# Sequence determinants of predicted nanobody binding to a fungal methyltransferase domain-containing protein

The surface covered by the binder is a mixed patch. Its helices offer small or nonpolar residues (A134, P135, P170) together with W127 and S131. The loops around them contribute A58, T59 and N60, then S137, P138 and D140, and further along Q199. Two strand arginines, R62 and R257, add positive charge. The target is a methyltransferase domain-containing protein from Eurotiales, and the binder is a nanobody, numbered here sequentially along the chain.

The structures and binding effects described here are computed estimates, and only experiments could confirm them.

Target sequence: MAAPPNGRTHTKIAGTPDYDDPTFWDTKFATGRDVGEWLNSGEMLIDAVVSHLESRSATNPRVLHLGPGISKLGIKLCDEFMKRDWAGNGIVNVDFSAEAVRLGQETESKRDQSHAMGWVQANLRSWADVSRLAPFSPFDVVLDKSTSDAIATSTPVTFPLSSDASTTCPTVQEIVDKHGAIELSPVELLALHLAPLVQEGALWVTLSYSTMRFDNLSHMTQYWTVVSRTPFKAPQGETSSFAYAPEVFHWMYILQRK

Starting nanobody sequence: EVQLVESGGGQVETGGSLRLSCQASGSTFSSYNMAWFRQRPGKEREFVATILARGSFTTYGSSVKGRFTISRDNAKSTVYLQMNSLKPEDTAVYYCYARRSSYDSWGQGTQVTVSS

The two are predicted to dock like this:
Amino acid sequence: MAAPPNGRTHTKIAGTPDYDDPTFWDTKFATGRDVGEWLNSGEMLIDAVVSHLESRSATNPRVLHLGPGISKLGIKLCDEFMKRDWAGNGIVNVDFSAEAVRLGQETESKRDQSHAMGWVQANLRSWADVSRLAPFSPFDVVLDKSTSDAIATSTPVTFPLSSDASTTCPTVQEIVDKHGAIELSPVELLALHLAPLVQEGALWVTLSYSTMRFDNLSHMTQYWTVVSRTPFKAPQGETSSFAYAPEVFHWMYILQRK
Amino acid sequence: EVQLVESGGGQVETGGSLRLSCQASGSTFSSYNMAWFRQRPGKEREFVATILARGSFTTYGSSVKGRFTISRDNAKSTVYLQMNSLKPEDTAVYYCYARRSSYDSWGQGTQVTVSS
């Protein structure tokens, strides 16, 4: 079963969760309720990140962690960094929820400065926000557990933008210069926004409910290659009445920056 | 490894201008994101400006936006910080920073002092 709604890209219906509303996420994090932490899938993502960094003999690796909320995935990654004498401040968490960022920063204030992870509030659909990550770039890995699923529920964006105050991502501007006015799906916009923040060979390691998350996104193919897509069965809680739960597959994608 | 040497620091009056330079040694300068950070007295090191290797995109810390300009000359392996309308609050040691995938390097810093 997928946590975010399937393929909703338009009008919000009253009474349903609005996954692209930062107020929804702020309330959820303030009450201590989490979307869920996939026990085995988190460890698989961390293994993929660490194996990549080790294979490249990284000495000061930097990881961008998209939409962590209050999950423990970033802390677990930081522990693996410390085992390898990599500084934990190489991990930068980005979330559009101000409360998630506040809670993350509060947790980091209790850690040694060299190992305190970064926390940045940013709307990943806004280049003005995303560009605030530029001082930390380039990232060696982008890590995303289901954030691309949440972003996929957002509405597409038409470029060029109508607002004079908005800044357009350089990679998006290249496409607009070539094709004129275009409409970008939320996931394609995300991929294009991430492209300037990484260099050739960087990985985007992401977990998604969808086998088609990156299908038919023709503009992103100039910047990203889907290297693998690996199915996994979603774990069932040992104490739940899972006789009634449908079997669900999740997909670990590895994309590589061109 | 890349080595970074800053120059152009010194004393200047409020409202004045300075141009900092950072010379990089190494054949891969064009692949580095370049940045300036500063450490004001009694404060933590803080971000000033960055210029990305690709696309020449620049961004600035809020306290310097509109007054400072970062630029690079890849042929000379040099990054610059043009600082205009200087204020006493800009007094700091300014550090050049270079980063590419998995590697970073810091310069030794150059002192900028802005007198009233």

In the starting model, CDR3 lay along the loops, with R99 and S102 making most of its contacts. CDR2 and the framework residue F47 covered the helices, and N33 of CDR1 reached S137 and P138. Each design below was built on the best design so far and compared with it.

## 1. R100S and S102R

Both replacements fell in CDR3. R100 only grazed target residues P138 and Q199. S102 was far more engaged: it packed against A58, its backbone hydrogen-bonded to T59, N60 and D140, and it also hydrogen-bonded to D140. Once R100S and S102R were made, the predicted interaction with the target was severely undermined, and the starting design was retained. The model gave no reliable placement for either new residue. Arginine is much larger than serine and was probably hard to fit beside A58, although the pair was not separated.

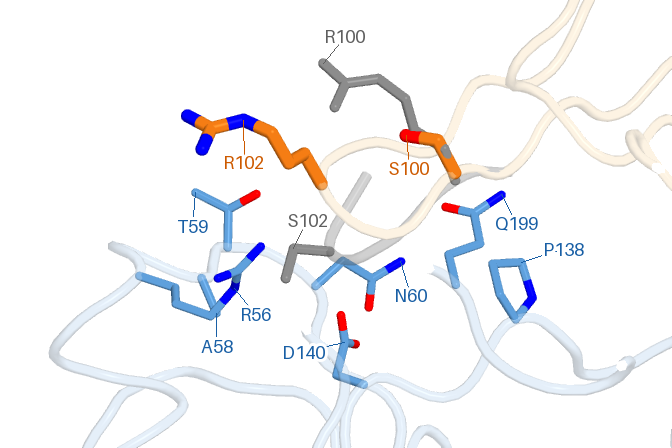
Close-up of R100S and S102R, with the variant laid onto the earlier design's pose: old side chains gray, new ones orange, and target residues including A58, T59, N60 and D140 blue. Dashes in these pictures mark polar contacts in a single prediction; the description keeps to bonds found in a majority of the models.

## 2. R54S and T58A

These CDR2 replacements left the central contacts alone. R54 sat near the target's R257, a pairing of like charges, and T58 had no steady contact. Seemingly, the variant's predicted affinity was about the same as that of the best design so far, which therefore stayed in place. Neither S54 nor A58 of the binder made a steady contact. Removing the like charge near R257 brought no visible benefit.

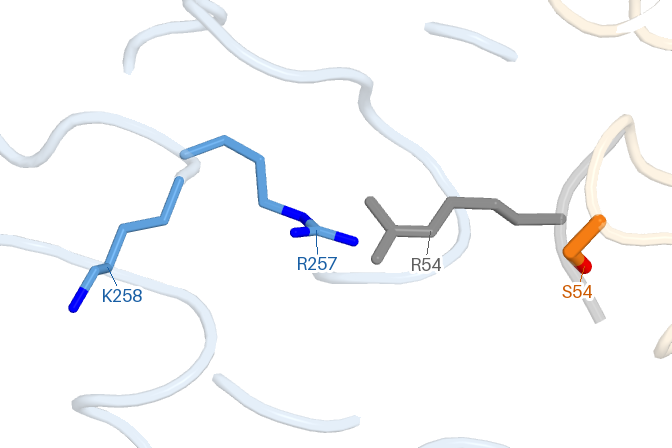
Close-up of R54S, with target residues R257 and K258 drawn.

## 3. R99V and S102R

R99 occupied a busy position in CDR3. Its side chain hydrogen-bonded to the backbone of N60 and P138, packed against R62 and P138, and formed a salt bridge with D140, despite the like charge of R62 nearby. S102 had the contacts described above. The effect of R99V and S102R on target engagement was predicted to be a large reduction relative to the best design so far, and neither was kept. No dependable pose emerged. Valine carries no charge to pair with D140, which may have contributed, but S102R was present as well.

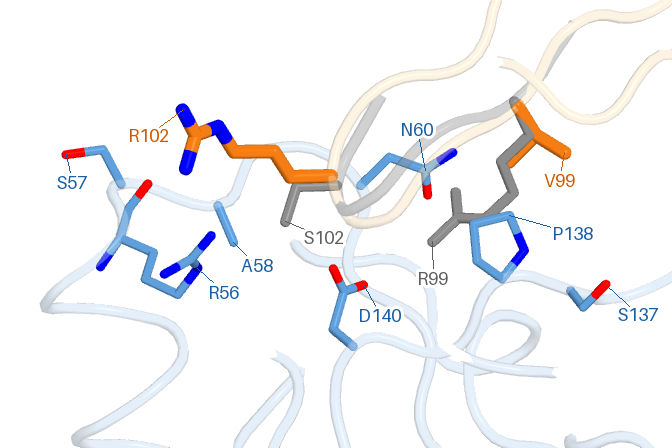
Close-up of R99V and S102R, with the variant laid onto the earlier design's pose and target residues including A58, N60, P138 and D140 drawn.

## 4. N33D and R99F

N33 in CDR1 hydrogen-bonded to S137, through both that residue's backbone and its side chain, and packed against P138. R99 again supplied the salt bridge to D140 and its neighboring contacts. With N33D and R99F in place, the binder was predicted to underperform the best design so far by a wide margin, so that design stood. The new residues could not be placed with confidence. Phenylalanine, like valine, cannot replace the positive charge of R99. Whether the aspartate at position 33 also did harm cannot be told from this pair.

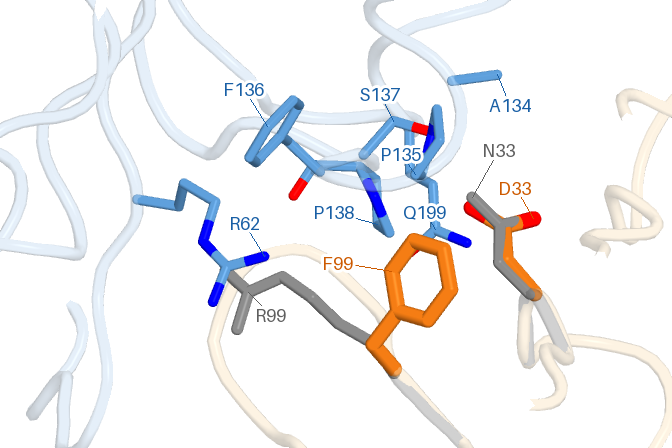
Close-up of N33D and R99F, with the variant laid onto the earlier design's pose and target residues including R62, P135, S137 and P138 drawn.

## 5. S102V and Y103G

S102 still held its packing and hydrogen bonds around A58, T59, N60 and D140, while the adjacent Y103 made only marginal contact with T59. S102V and Y103G together were expected to weaken binding greatly, and they were not carried forward. The modelled interface was too uncertain for new contacts to be read. Valine is bulkier than serine, so crowding near A58 is again a plausible factor, with the loss of the tyrosine ring a possible second one.

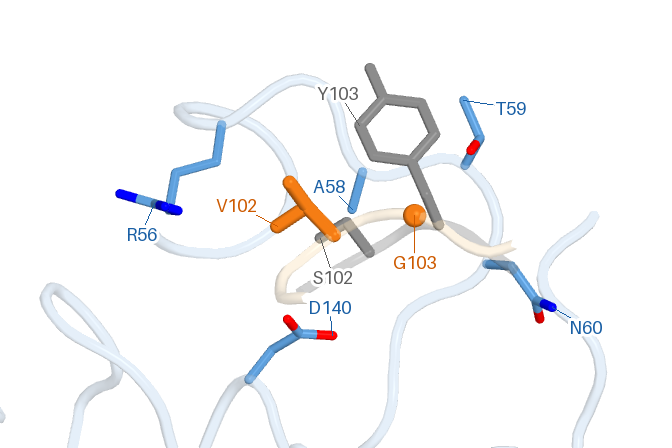
Close-up of S102V and Y103G, with target residues R56, A58, T59, N60 and D140 drawn.

## 6. G55F and S56N

Neither G55 nor S56, neighbors in CDR2, had a steady contact with the target. Predicted outcome for G55F and S56N: a clear gain of affinity. Both were carried forward in the new best design. F55 now packed against P170, T171, E174, P196 and Y223, while N56 remained without steady contact. Elsewhere, R54 formed a salt bridge with E200 and D104 formed one with R62, whereas S31 lost its backbone hydrogen bond to Q199. The likeliest reason is that a large aromatic ring suited this largely nonpolar surface, though the pair was tested only together.

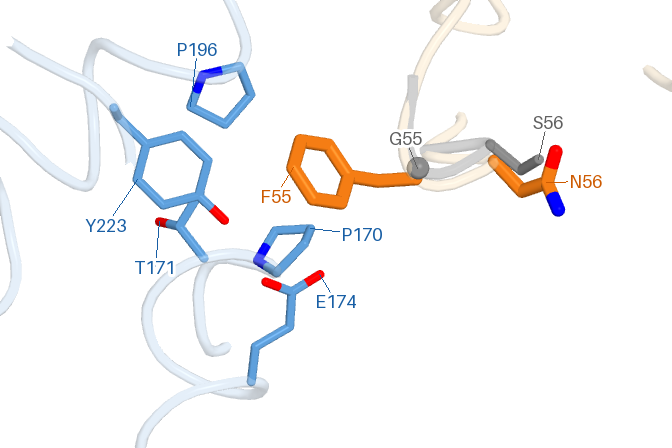
Close-up of G55F and S56N, with target residues P170, T171, E174, P196 and Y223 drawn.

## 7. S31D and R100K

S31 by this point had no steady contact, and R100 still only skimmed P138 and Q199. Once S31D and R100K were made, the predicted interaction with the target was clearly strengthened, and both entered the best design so far. Yet D31 gained no steady contact, K100 stayed as peripheral as the arginine before it, and S102 lost its hydrogen bond to D140 while keeping the one made by its backbone. The contacts do not explain the gain.

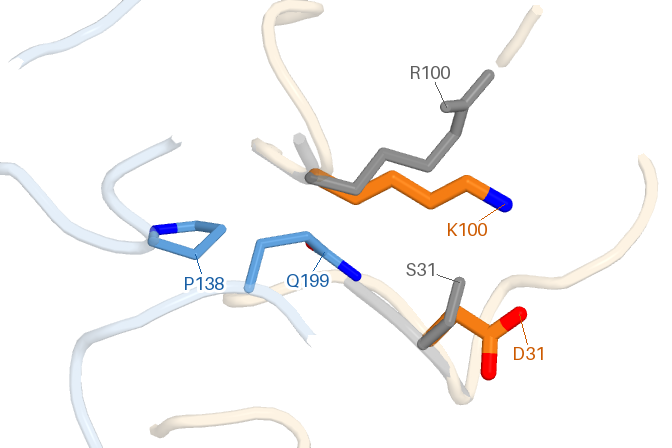
Close-up of S31D and R100K, with target residues P138 and Q199 drawn.

## 8. L52F and D104N

L52 in CDR2 packed against P196. D104 in CDR3 hydrogen-bonded to N60 and formed a salt bridge with R62. Seemingly, the variant's predicted affinity was far lower than that of the best design so far, which remained unchanged. Neither new side chain had a trustworthy position. Asparagine is uncharged and could not preserve the salt bridge to R62, a probable cost, but the larger ring at position 52 may have mattered too.

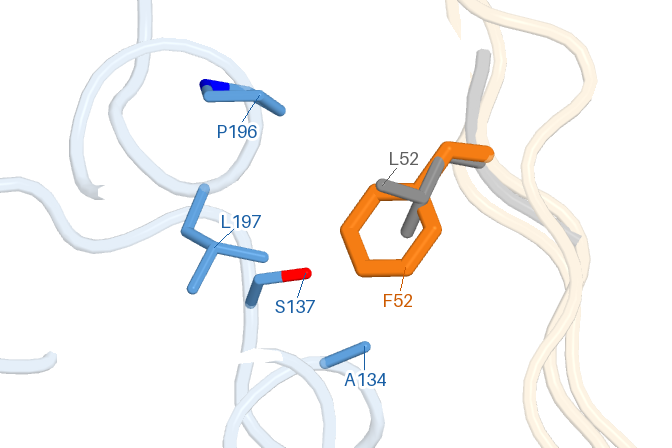
Close-up of L52F, with the variant laid onto the earlier design's pose and target residues A134, S137, P196 and L197 drawn.

## 9. Y97L and Y103W

Y97 hydrogen-bonded to R62, while Y103 lay at the margin near N60. The effect of Y97L and Y103W on target engagement was predicted to be a clear reduction relative to the best design so far, and both were dropped. L97 and W103 made no steady contact. R99 also shifted its contacts, losing the salt bridge with D140 and its hydrogen bonds to the backbone of N60 and P138, and gaining one to the backbone of P135. Leucine's nonpolar side chain cannot hydrogen-bond to R62, which probably accounts for part of the loss.

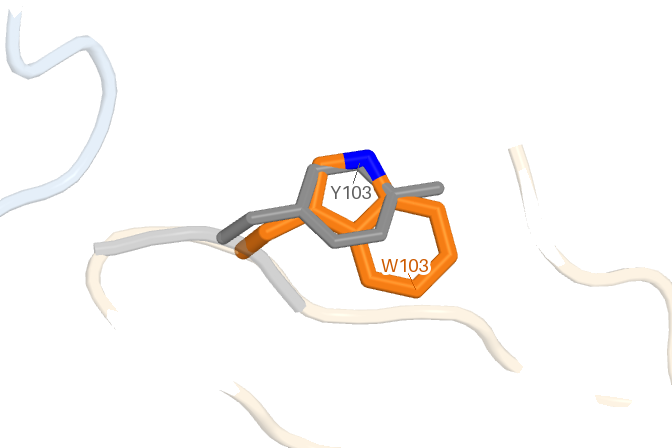
Close-up of Y103W, with no target residue close enough to be drawn.

## 10. R99Y

This design changed R99 alone, the residue bonded to D140, N60 and P138 and packed beside R62. With R99Y in place, the binder was predicted to fall far short of the best design so far, and R99 was retained. The model did not settle on a credible pose. Tyrosine is polar but neutral, so the salt bridge to D140 had no replacement, the same shortcoming as with valine and phenylalanine.

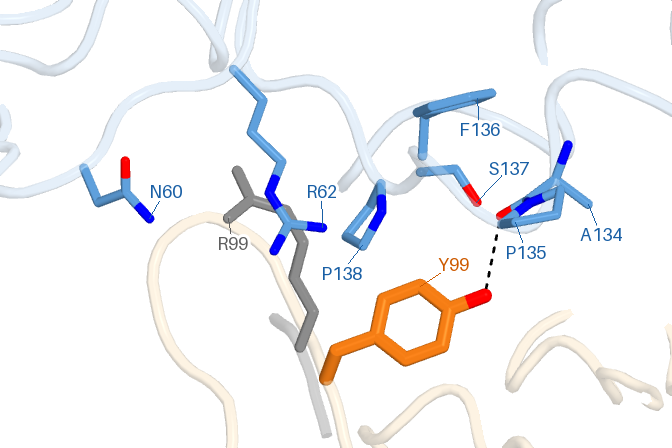
Close-up of R99Y, with target residues including N60, R62, P135 and P138 drawn.

## 11. L52Q and R54W

L52 packed against P196, and R54 now made only slight contact with E200. L52Q and R54W were expected to weaken binding plainly, and the best design so far was kept. New contacts did form: Q52 hydrogen-bonded to S137 and to the backbone of P196, and W54 packed against T171, A195, P196, Y223 and R257. In exchange, F55 lost its packing on T171 and Y223, and F57 lost P170. The bulky tryptophan may have displaced its aromatic neighbors.

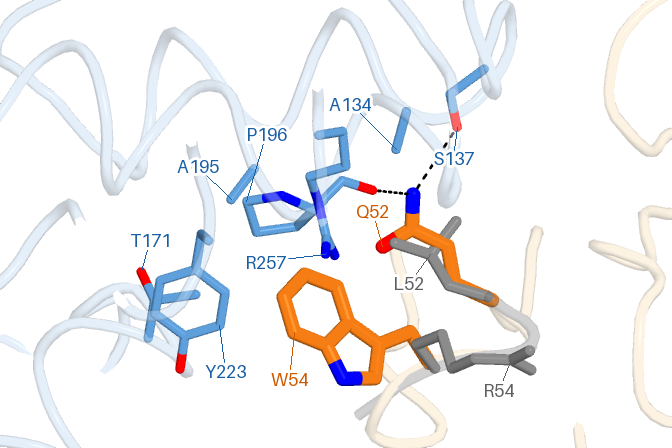
Close-up of L52Q and R54W, with target residues including S137, T171, P196, Y223 and R257 drawn.

## 12. T58S

T58 in CDR2 still had no steady contact with the target. Predicted outcome for T58S: a clear gain of affinity, so S58 joined the best design so far. The serine made no steady contact either, and the modelled interface offers no reason for the gain.

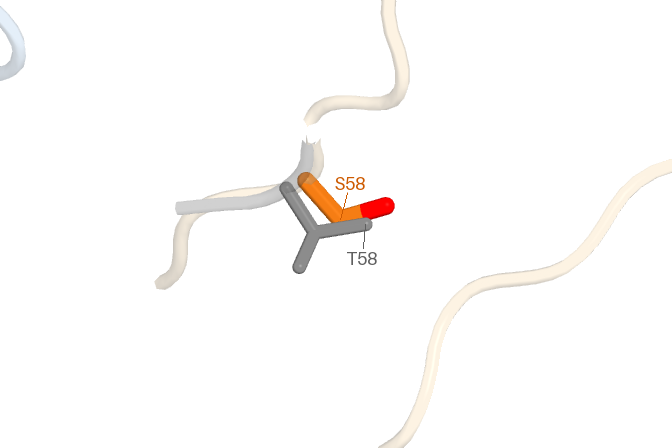
Close-up of T58S, with no target residue close enough to be drawn.

## 13. S102T and D104H

S102 packed against A58 and P61, with backbone hydrogen bonds to T59, N60 and D140. D104 bonded to N60 and R62. Once S102T and D104H were made, the predicted interaction with the target was badly undermined, and neither was adopted. T102 kept its packing but lost those backbone hydrogen bonds, and H104 kept N60 but not the salt bridge to R62. Y97 also lost R62. Histidine, mostly neutral at physiological pH, was probably a poor substitute for aspartate here.

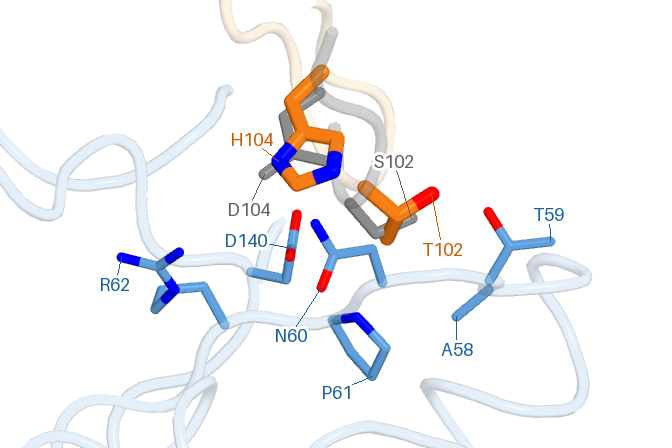
Close-up of S102T and D104H, with target residues A58, T59, N60, P61, R62 and D140 drawn.

## 14. T50R

T50 in CDR2 packed against A134. Seemingly, the T50R variant's predicted affinity was much lower than that of the best design so far, which kept its threonine. No firm pose was obtained. A long, charged side chain was probably ill-suited to the space beside a small nonpolar alanine.

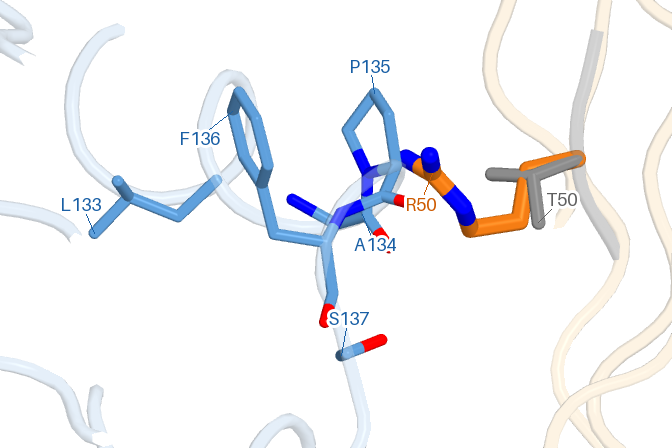
Close-up of T50R, with the variant laid onto the earlier design's pose and target residues L133, A134, P135, F136 and S137 drawn.

## 15. L52Y

L52, packed against P196, was here replaced on its own. The effect of L52Y on target engagement was predicted to be a large reduction relative to the best design so far, and leucine was kept. The new side chain had no well-defined placement. Tyrosine is larger and more polar than leucine, and its size may have been the difficulty.

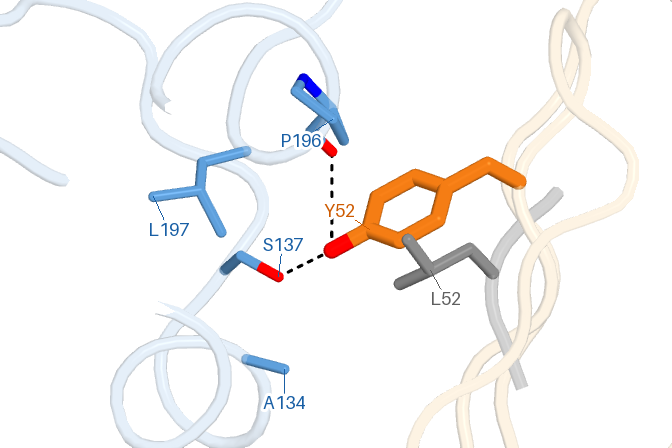
Close-up of L52Y, with target residues A134, S137, P196 and L197 drawn.

## 16. T50W and S102H

T50 still packed against A134, and S102 still held A58, P61 and its backbone hydrogen bonds. With T50W and S102H in place, the binder was predicted to underperform the best design so far by a large margin, and both were rejected. The interface could not be modelled with confidence. Both new side chains are much larger than the old, so crowding is a reasonable inference, though not one that can be assigned to either position.

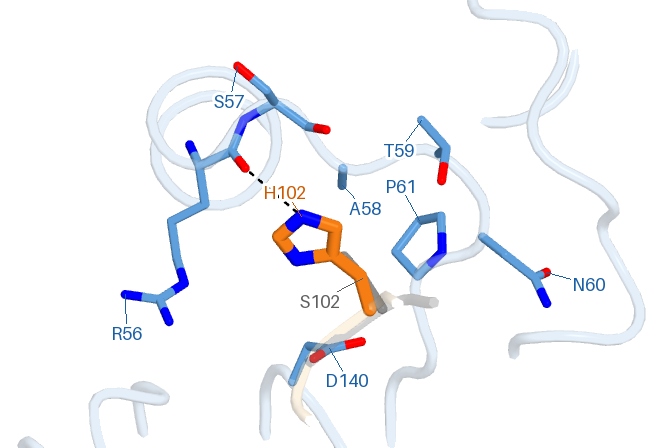
Close-up of S102H, with target residues including A58, T59, N60, P61 and D140 drawn.

## The overall best design

The best design overall was the one reached with T58S. It carried S31D, G55F, S56N, T58S and R100K, and was predicted to bind far better than the starting nanobody. Of the five, only F55 made steady contact with the target.

Final nanobody sequence: EVQLVESGGGQVETGGSLRLSCQASGSTFSDYNMAWFRQRPGKEREFVATILARFNFSTYGSSVKGRFTISRDNAKSTVYLQMNSLKPEDTAVYYCYARKSSYDSWGQGTQVTVSS

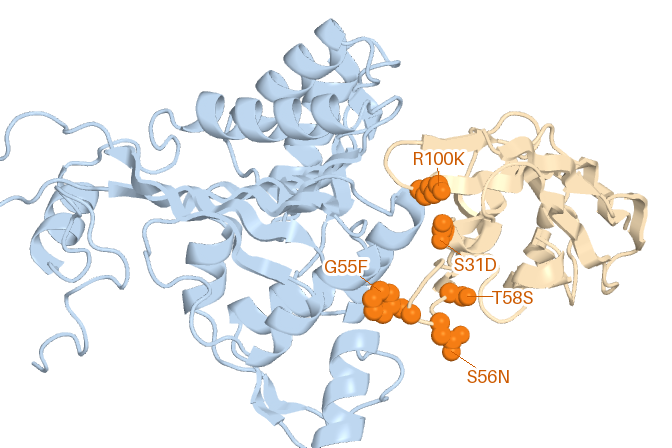
The whole final complex, with the target pale blue, the binder pale orange, and the side chains that differ from the start shown as orange spheres.

## What this target wants from a binder

The predictions favored a positively charged arginine at position 99, facing D140, N60 and P138. Valine, phenylalanine and tyrosine all fared far worse there, and tyrosine did so alone. At position 102 they favored a small serine against A58 and the neighboring loop. Every larger residue tried there coincided with a large loss, but always alongside another replacement. An acidic residue at position 104, facing R62 and N60, looked valuable with the same reservation.

In CDR2, a compact threonine at position 50 suited A134, and the arginine tested alone was strongly disfavored. Leucine suited position 52 beside P196, where tyrosine alone was also strongly disfavored. A large aromatic residue at position 55 appeared to suit P170, T171, P196 and Y223, though it was tested only with S56N. Crowding it with tryptophan at position 54 is best avoided, since that design lost some of these contacts.

N33 and Y97 supplied polar contacts to S137 and R62, and keeping them seems prudent, although their replacements were never tested alone. Finally, the gains with S31D, R100K and T58S showed that positions with little or no direct contact can still shift the prediction, for reasons the modelled contacts do not reveal.